The target is a DUF2384 domain-containing protein from Flavobacteriaceae, possibly a single domain of it. The site combines helical surface with neighbouring loops, and the binder is a 114-residue nanobody.

Target sequence: MKSAPKSYPIATKLPDQVNEAAVLSYLSTETVTIFSLDTLREMALFNEAVIADWLNVNVKTLRNYKNKNTVIKDHVQEKIVLLLSLFKHGKQVFGDYKAFSTWLETNNFFFDNKAPVSFLTTFSGVLFTDDRLTALEYGDNV

Starting nanobody: QVQLQESGGGLVQAGGSLRLSCAASGSISSSDMMGWYRQAPGKQREFVAISPGSTTSYAGSVKGRFTISRDNAKNTVYLQMNSLEPEDTAVYYCNVIGNGAMYWGQGTQVTVSA

Co-folded model of the target and the binder:
């Protein structure tokens, strides 16, 4: 059966840059909702425990965001947007979210021989991961 | 520097099989990822399969029909393509994802006739 590449309408509005200024600019006109979080879950192809860890919340808190009356705290919203932007860039570089997720799970010399996925718990870790994506994107075939 | 040479493409009837090979030369580590992408006429290049060693990932459209494998001693990656369909017709590109760069082969044509 066919399996067309998944596209996400929210991705067209996401920042092109993975940094704090771009996240804050996005949030000045857009709101993070359960739809944003669901999009991240689908893009990332990782279990709830990993997603919760990235957002610095426990799994119970993550599940509670399904309740439309639950307010997502500002710093969690910022992290969600940052991660969505990272995955947008990863999709660009790898052409596919599964390929990008595989790279995130693979031990990497630049990540102290650990998988980049474990560095996504901090803002600076996400920024560093994005720097490595840029290096892959614009590195010479040399 | 990494250079990549694909082989094994050709014409095959629907339902048939082909095995693509890609030999890498130059500064290659067993920890570098190797993979396959394809580009059909009039379409963007799309992901097919990637292997960082023991773990693999496949595009949904080829899962169950295609198998990626790797011979680290030869720095060679293979793509076994079974149950081929006309929609699999494309130029297939090998790539290597090293520490700082992606490297691409020149591609090999696969044509699947009805």
């Amino acid at each position: 059966m066919k399996s067309a590449p998944k596209s996400y309408p929210i991705a067209t509005k996401l920042p092109d840059q993975v940094n704090e200024a771009a996240v804050l600019s996005y949030l000045s006109t857009e709101t993070v909702t359960i739809f944003s979080l669901d999009t991240l879950r689908e893009m990332a192809l990782f279990n709830e425990a990993v997603i919760a860890d990235w957002l610095n919340v426990n799994v119970k808190t993550l599940r509670n965001y399904k309740n439309k009356n639950t307010v997502i705290k500002d710093h969690v919203q910022e992290k969600i947007v940052l991660l969505l932007s990272l995955f947008k860039h990863g999709k660009q570089v790898f052409g596919d979210y599964k390929a990008f997720s595989t790279w995130l799970e693979t031990n990497n010399f630049f990540f102290d021989n650990k998988a980049p996925v474990s560095f996504l718990t901090t803002f600076s870790g996400v920024l560093f991961t994005d720097d490595r994506l840029t290096a892959l994107e614009y590195g010479d075939n040399v | 520097q990494v250079q990549l040479q694909e082989s094994g493409g050709g014409l095959v009837q629907a339902g048939g099989s082909l095995r693509l090979s890609c030999a890498a030369s130059g500064s290659i580590s067993s920890s570098d990822m190797m993979g396959w992408y394809r580009q059909a006429p009039g379409k963007q290049r799309e992901f097919v399969a990637i292997s960082p060693g023991s773990t693999t990932s496949y595009a949904g459209s080829v899962k169950g029909r295609f198998t990626i494998s790797r011979d680290n001693a030869k720095n060679t990656v293979y793509l076994q393509m079974n149950s081929l369909e006309p929609e699999d017709t494309a130029v297939y590109y090998c790539n290597v994802i090293g520490n700082g760069a992606m490297y691409w082969g020149q591609g090999t044509q696969v044509t699947v006739s009805a």

Every structure and outcome here comes from computational prediction, with no experimental test. Numbering is sequential along each chain, not by an antibody scheme. Mutations are always in the nanobody, and each variant is compared with its parent, the best design so far.

## Variant 1: CDR1 and CDR3

M33V, N99V and M102N alter three packing residues. Met33 lies against the target's Thr102, Trp103 and Thr106, Asn99 against Phe109 and Phe110, and Met102 against Val93 and Phe94. The variant ranks far lower, with no reliable binding mode. Shortening both methionines may cost hydrophobic contact, though the three effects cannot be separated.

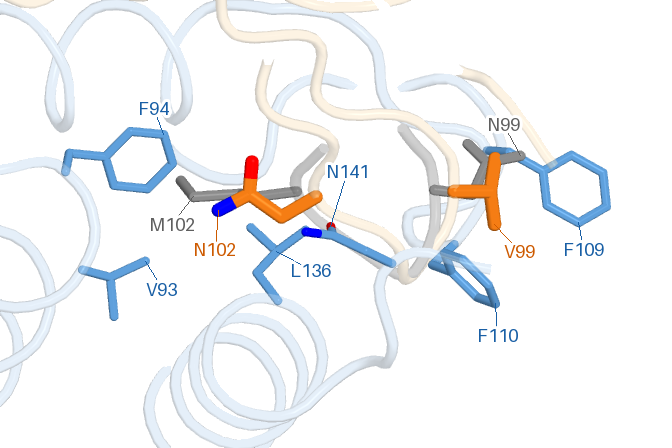
M102N and N99V on the parent's pose near target Val93, Phe94, Phe109 and Phe110, with old side chains gray, new ones orange and target residues blue. In every panel, a dashed line is a polar contact in that particular model; the text follows the consensus of the predictions, so the two can differ.

## Variant 2: CDR2 and CDR3

Next come P52Y, S57N and N99R. Pro52 rests on the target's Thr102 and Thr106, Ser57 grazes Lys98 and Thr102, and Asn99 meets the phenylalanine pair. The predicted effect is strongly negative, and the complex is poorly defined. Tyrosine may crowd the threonines, but the other mutations could also be responsible.

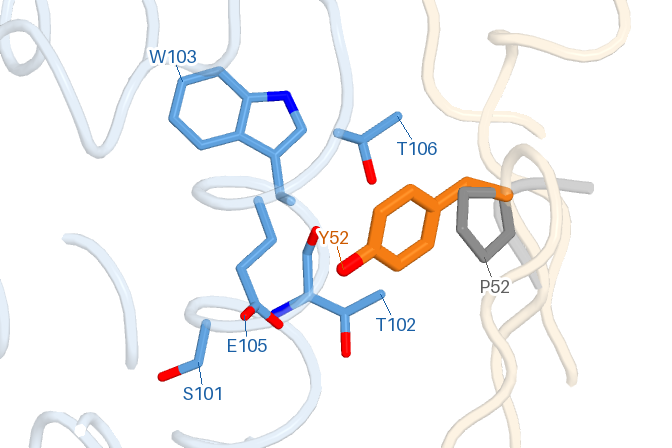
P52Y on the parent's pose, with target Thr102, Trp103, Glu105 and Thr106.

## Variant 3: three CDR3 positions

N99Q, A101G and M102R replace residues that contact the target's Phe109 and Phe110, Gly139, and Val93 and Phe94, respectively. The combination is predicted to be highly deleterious. No dependable pose emerges to explain why, although glycine could make the loop more flexible.

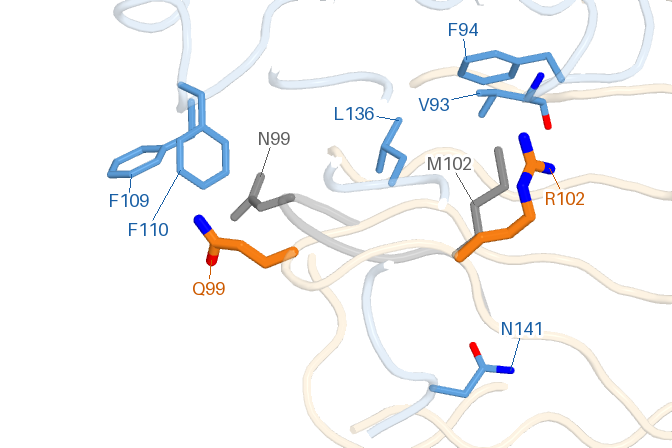
M102R and N99Q on the parent's pose, near target Val93, Phe94, Phe109 and Phe110.

## Variant 4: aromatics in CDR3

N99V and M102Y change the same two packing positions, while G100W replaces a glycine that skims the target's Phe110, Arg132, Ala135 and Leu136. This variant is predicted to bind much more weakly, and its placement is uncertain. There may be no room for tryptophan where glycine sits.

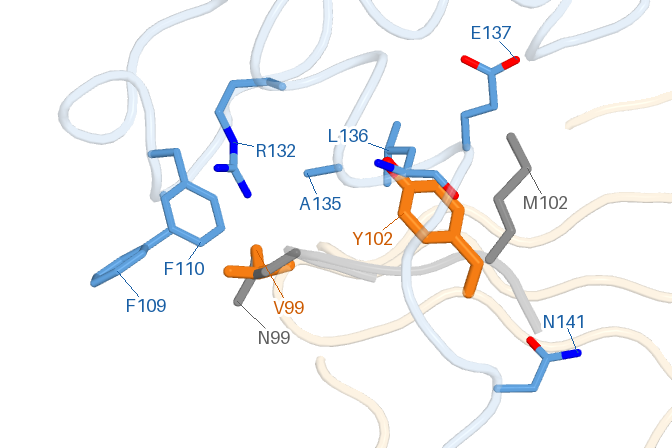
M102Y and N99V on the parent's pose, with target Phe109, Phe110, Arg132 and Leu136.

## Variant 5: leucine at 52

P52L alone replaces the proline lying on the target's Thr102 and Thr106. It ranks far lower, with no convincing pose. A branched hydrocarbon probably fits poorly against these partly polar threonines.

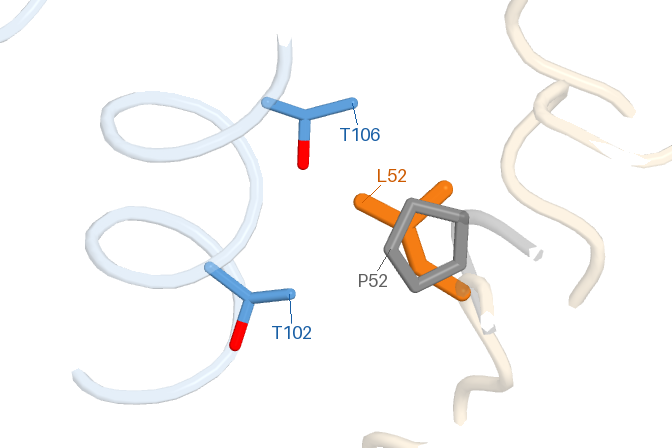
P52L beside target Thr102 and Thr106.

## Variant 6: two arginines and a glutamine

Here the mutations are T55R, N99Q and A101R. Thr55 has no consistent partner, Asn99 touches the target's Phe109 and Phe110, and Ala101 touches Gly139. The variant ranks higher and becomes the parent.

Arg55 forms a salt bridge with the target's Glu105. Gln99 hydrogen-bonds through its backbone to Asn108 and also bonds to the backbone of Phe109, while Arg101 reaches the backbone of Asp140. The nanobody's Ser57 gains a hydrogen bond to Asp96. Longer side chains plausibly reach polar partners that were previously missed, but no single mutation can take the credit.

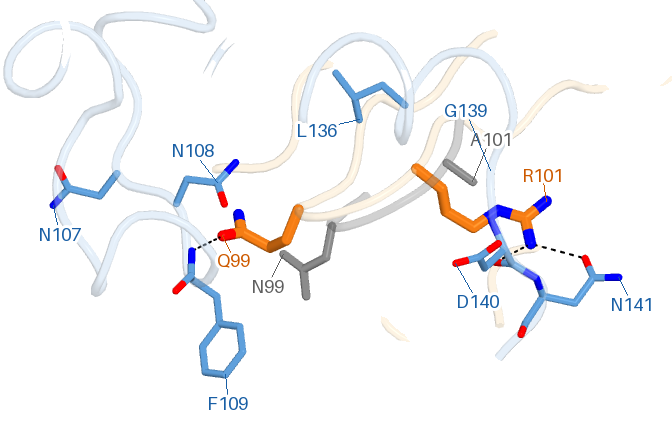
N99Q and A101R near target Asn108, Phe109, Gly139 and Asp140.

## Variant 7: positions 50, 98 and 102

I50F, G98Y and M102A come together. Ile50 sits on the target's Ala99, Gly98 brushes Leu136, and Met102 covers Val93 and Phe94. The predicted effect is strongly negative, leaving no trustworthy pose. The new rings may crowd the interface while alanine uncovers a hydrophobic patch.

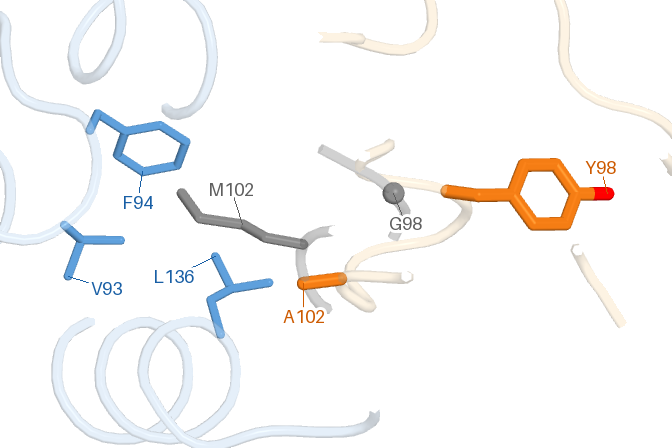
M102A and G98Y with target Val93, Phe94 and Leu136.

## Variant 8: a phenylalanine and two alanines

S29F changes a residue with no regular contact, M33A one lying on the target's Thr102 and Trp103, and R101A one bonded to the Asp140 backbone. The variant ranks far below its parent.

Phe29 finds no partner, Ala33 only grazes Thr106, and Ala101 only grazes Leu136. The nanobody's Tyr37, Ile50 and Ser57 also lose packing. Removing the methionine may unseat this face, though that change is not isolated.

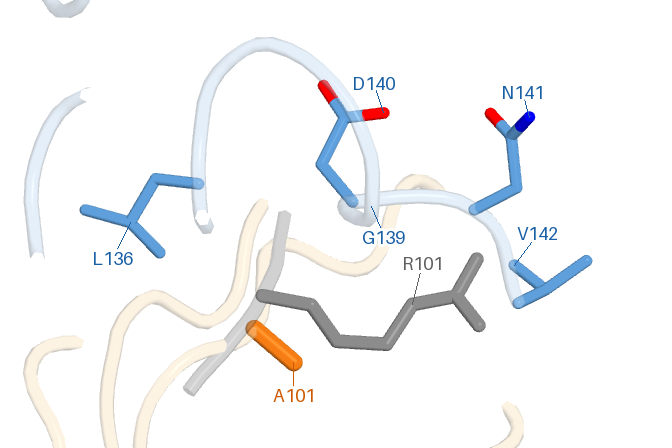
R101A near target Leu136, Gly139 and Asp140.

## Variant 9: positions 58, 98 and 101

Y58V, G98S and R101N replace a tyrosine without a steady contact, the glycine beside the target's Leu136, and the arginine bonded to Asp140. They are predicted to be deleterious.

Val58 and Ser98 hold no contact, and Asn101 just brushes Leu136. The nanobody shifts, losing the packing of Tyr37 on Phe94, Phe47 on Gly95 and Ile50 on Ala99. Both variants that replace Gly98 rank lower, so CDR3 may need glycine there.

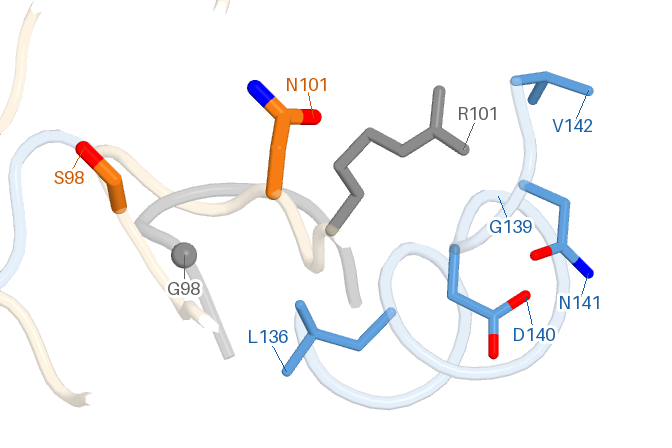
R101N and G98S with target Leu136, Gly139 and Asp140.

## Variant 10: all three CDRs

M33Y, R55V and M102V alter the contacts with the target's Thr102 and Trp103, Glu105, and Val93 and Phe94, respectively. Predicted binding is much weaker, and no pose is well supported. Valine cannot keep the salt bridge, and replacing both methionines may compound the loss.

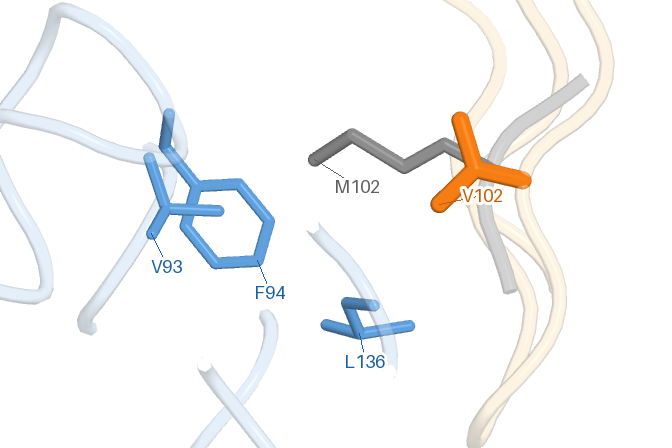
M102V on the parent's pose, beside target Val93, Phe94 and Leu136.

## Variant 11: asparagine at 52

P52N replaces a proline that, in this parent, only skims the target's Thr102. The mutation is predicted to be beneficial and is carried forward.

Asn52 packs against Thr102 and Thr106 and hydrogen-bonds to the latter. The nanobody's Met33 regains Thr106, Ile50 regains Thr102, and the Tyr58 backbone bonds to Lys98, although the Phe47–Gly95 and Ser57–Asp96 contacts go. Asparagine is close to leucine in size, so its polar amide probably explains their different outcomes, allowing for the different parents.

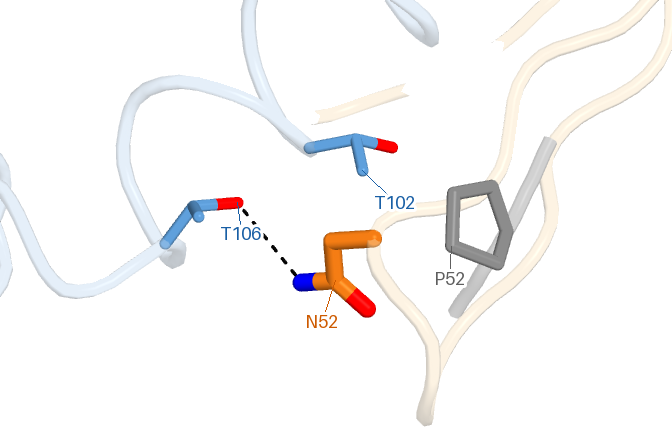
P52N beside target Thr102 and Thr106.

## Variant 12: rings in CDR2 and CDR3

S57Y, R101H and M102Y follow. Ser57 touches the target's Lys98 and hydrogen-bonds to Thr102, Arg101 now only grazes Leu136, Gly139 and Asp140, and Met102 contacts Val93, Phe94 and Asp140. The variant ranks much lower.

Tyr57 keeps Lys98 but not the Thr102 bond, the nanobody's Tyr58 loses its backbone bond, and His101 just brushes Leu136. Tyr102 keeps the methionine's partners and adds Leu136 and a hydrogen bond to the Val93 backbone. These contacts do not readily explain so large a drop.

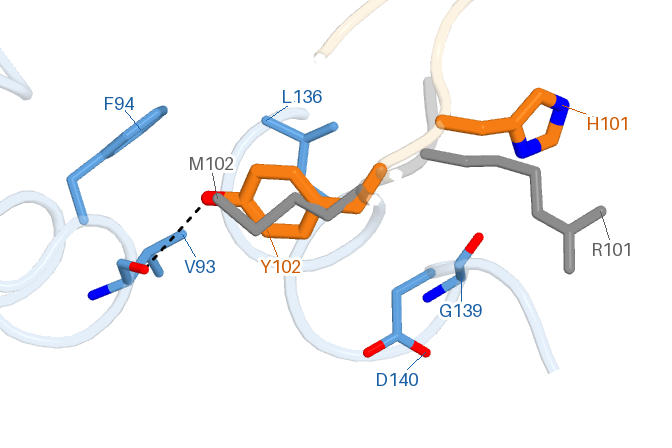
M102Y and R101H with target Val93, Phe94, Leu136 and Asp140.

## Variant 13: positions 58, 101 and 103

Y58N changes the residue whose backbone bonds to the target's Lys98, while R101S and Y103F change residues that lightly touch the area around Asp140. The set is predicted to be neutral, and the parent stays.

Asn58 preserves the bond, which needs no particular side chain. Ser101 and Phe103 remain marginal, and Gln99 gains packing on the target's Phe110. Arginine at 101 appears dispensable in this setting.

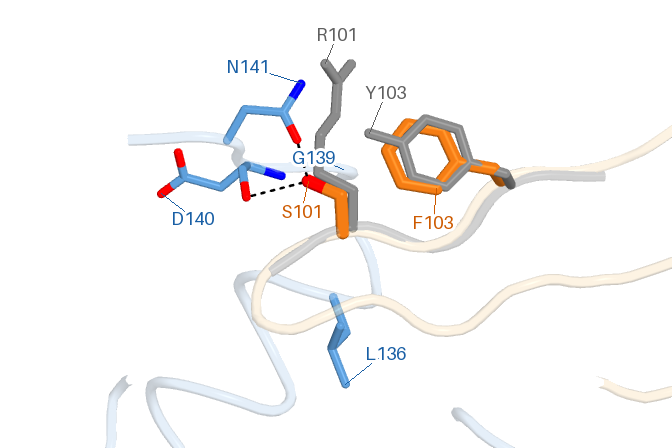
R101S and Y103F near target Leu136, Gly139, Asp140 and Asn141.

## Variant 14: more hydrophobic side chains

S57I, Y58F and Q99L each remove a polar group. Ser57 contacts the target's Lys98 and Thr102, the Tyr58 backbone bonds to Lys98, and Gln99 rests on Phe109. The predicted effect is positive, making this the new parent.

Ile57 packs against Lys98 and Ala99, whereas Phe58 has no steady contact and Leu99 only grazes Phe110. The nanobody's Arg55 gains Leu45 and Thr102, and Phe47 regains Gly95, while Ile50 loses Thr102 and Ile97 loses Leu136. Better nonpolar packing along CDR2 may outweigh the lost hydrogen bonds, though the three mutations are not separated.

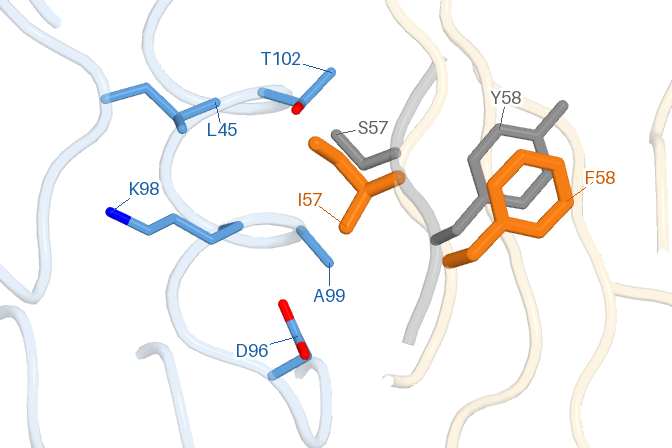
S57I and Y58F near target Leu45, Lys98, Ala99 and Thr102.

## Variant 15: arginine at 102

M102R alone replaces the methionine on the target's Val93 and Phe94. It ranks about level with the parent and is not kept.

Arg102 hydrogen-bonds to the Val93 backbone, Leu99 gains Phe109, and Arg101 loses its packing on Gly139. The new contacts may offset the lost hydrophobic ones. This also cautions against blaming position 102 for the earlier drops.

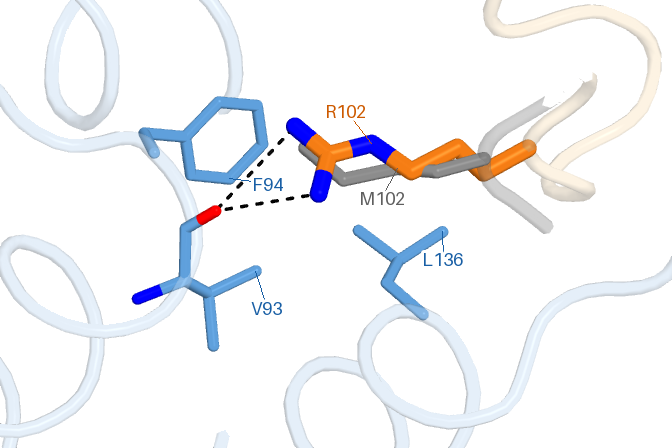
M102R with target Val93, Phe94 and Leu136.

## What the target wants

Variant 14 is the best overall, carrying P52N, T55R, S57I, Y58F, N99L and A101R. It ranks far above the start, with a confidently predicted interface.

Final sequence: QVQLQESGGGLVQAGGSLRLSCAASGSISSSDMMGWYRQAPGKQREFVAISNGSRTIFAGSVKGRFTISRDNAKNTVYLQMNSLEPEDTAVYYCNVIGLGRMYWGQGTQVTVSA

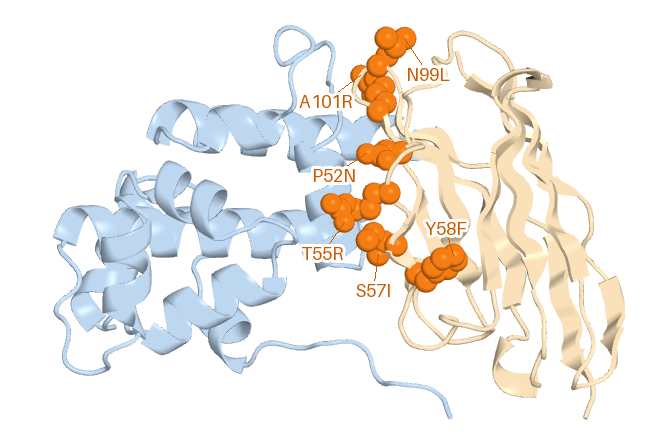
The whole final complex, target pale blue and nanobody pale orange, with side chains that differ from the start as orange spheres.

The predictions favor hydrophobic cover over the target's Val93, Phe94 and Ala99, supplied by the nanobody's Tyr37, Phe47, Ile50, Ile57, Ile97 and Met102, with Met33 against Thr102, Trp103 and Thr106. Around this they favor polar partners: a small hydrogen-bonding side chain at 52 for Thr106, which is the only gain traced to one mutation, and a long positive one at 55 for Glu105. The framework also contributes, with Glu85 pairing with the target's Lys2, the Gly60 backbone bonding to Ser3, and Trp104 bonding to Asp140.

Nanobody positions 58, 99 and 101 appear more tolerant, and 102 accepts arginine. The predictions argue most directly against leucine at 52. From combined mutations only, they also discourage tyrosine at 52 and replacing Met33, Gly98 or Gly100.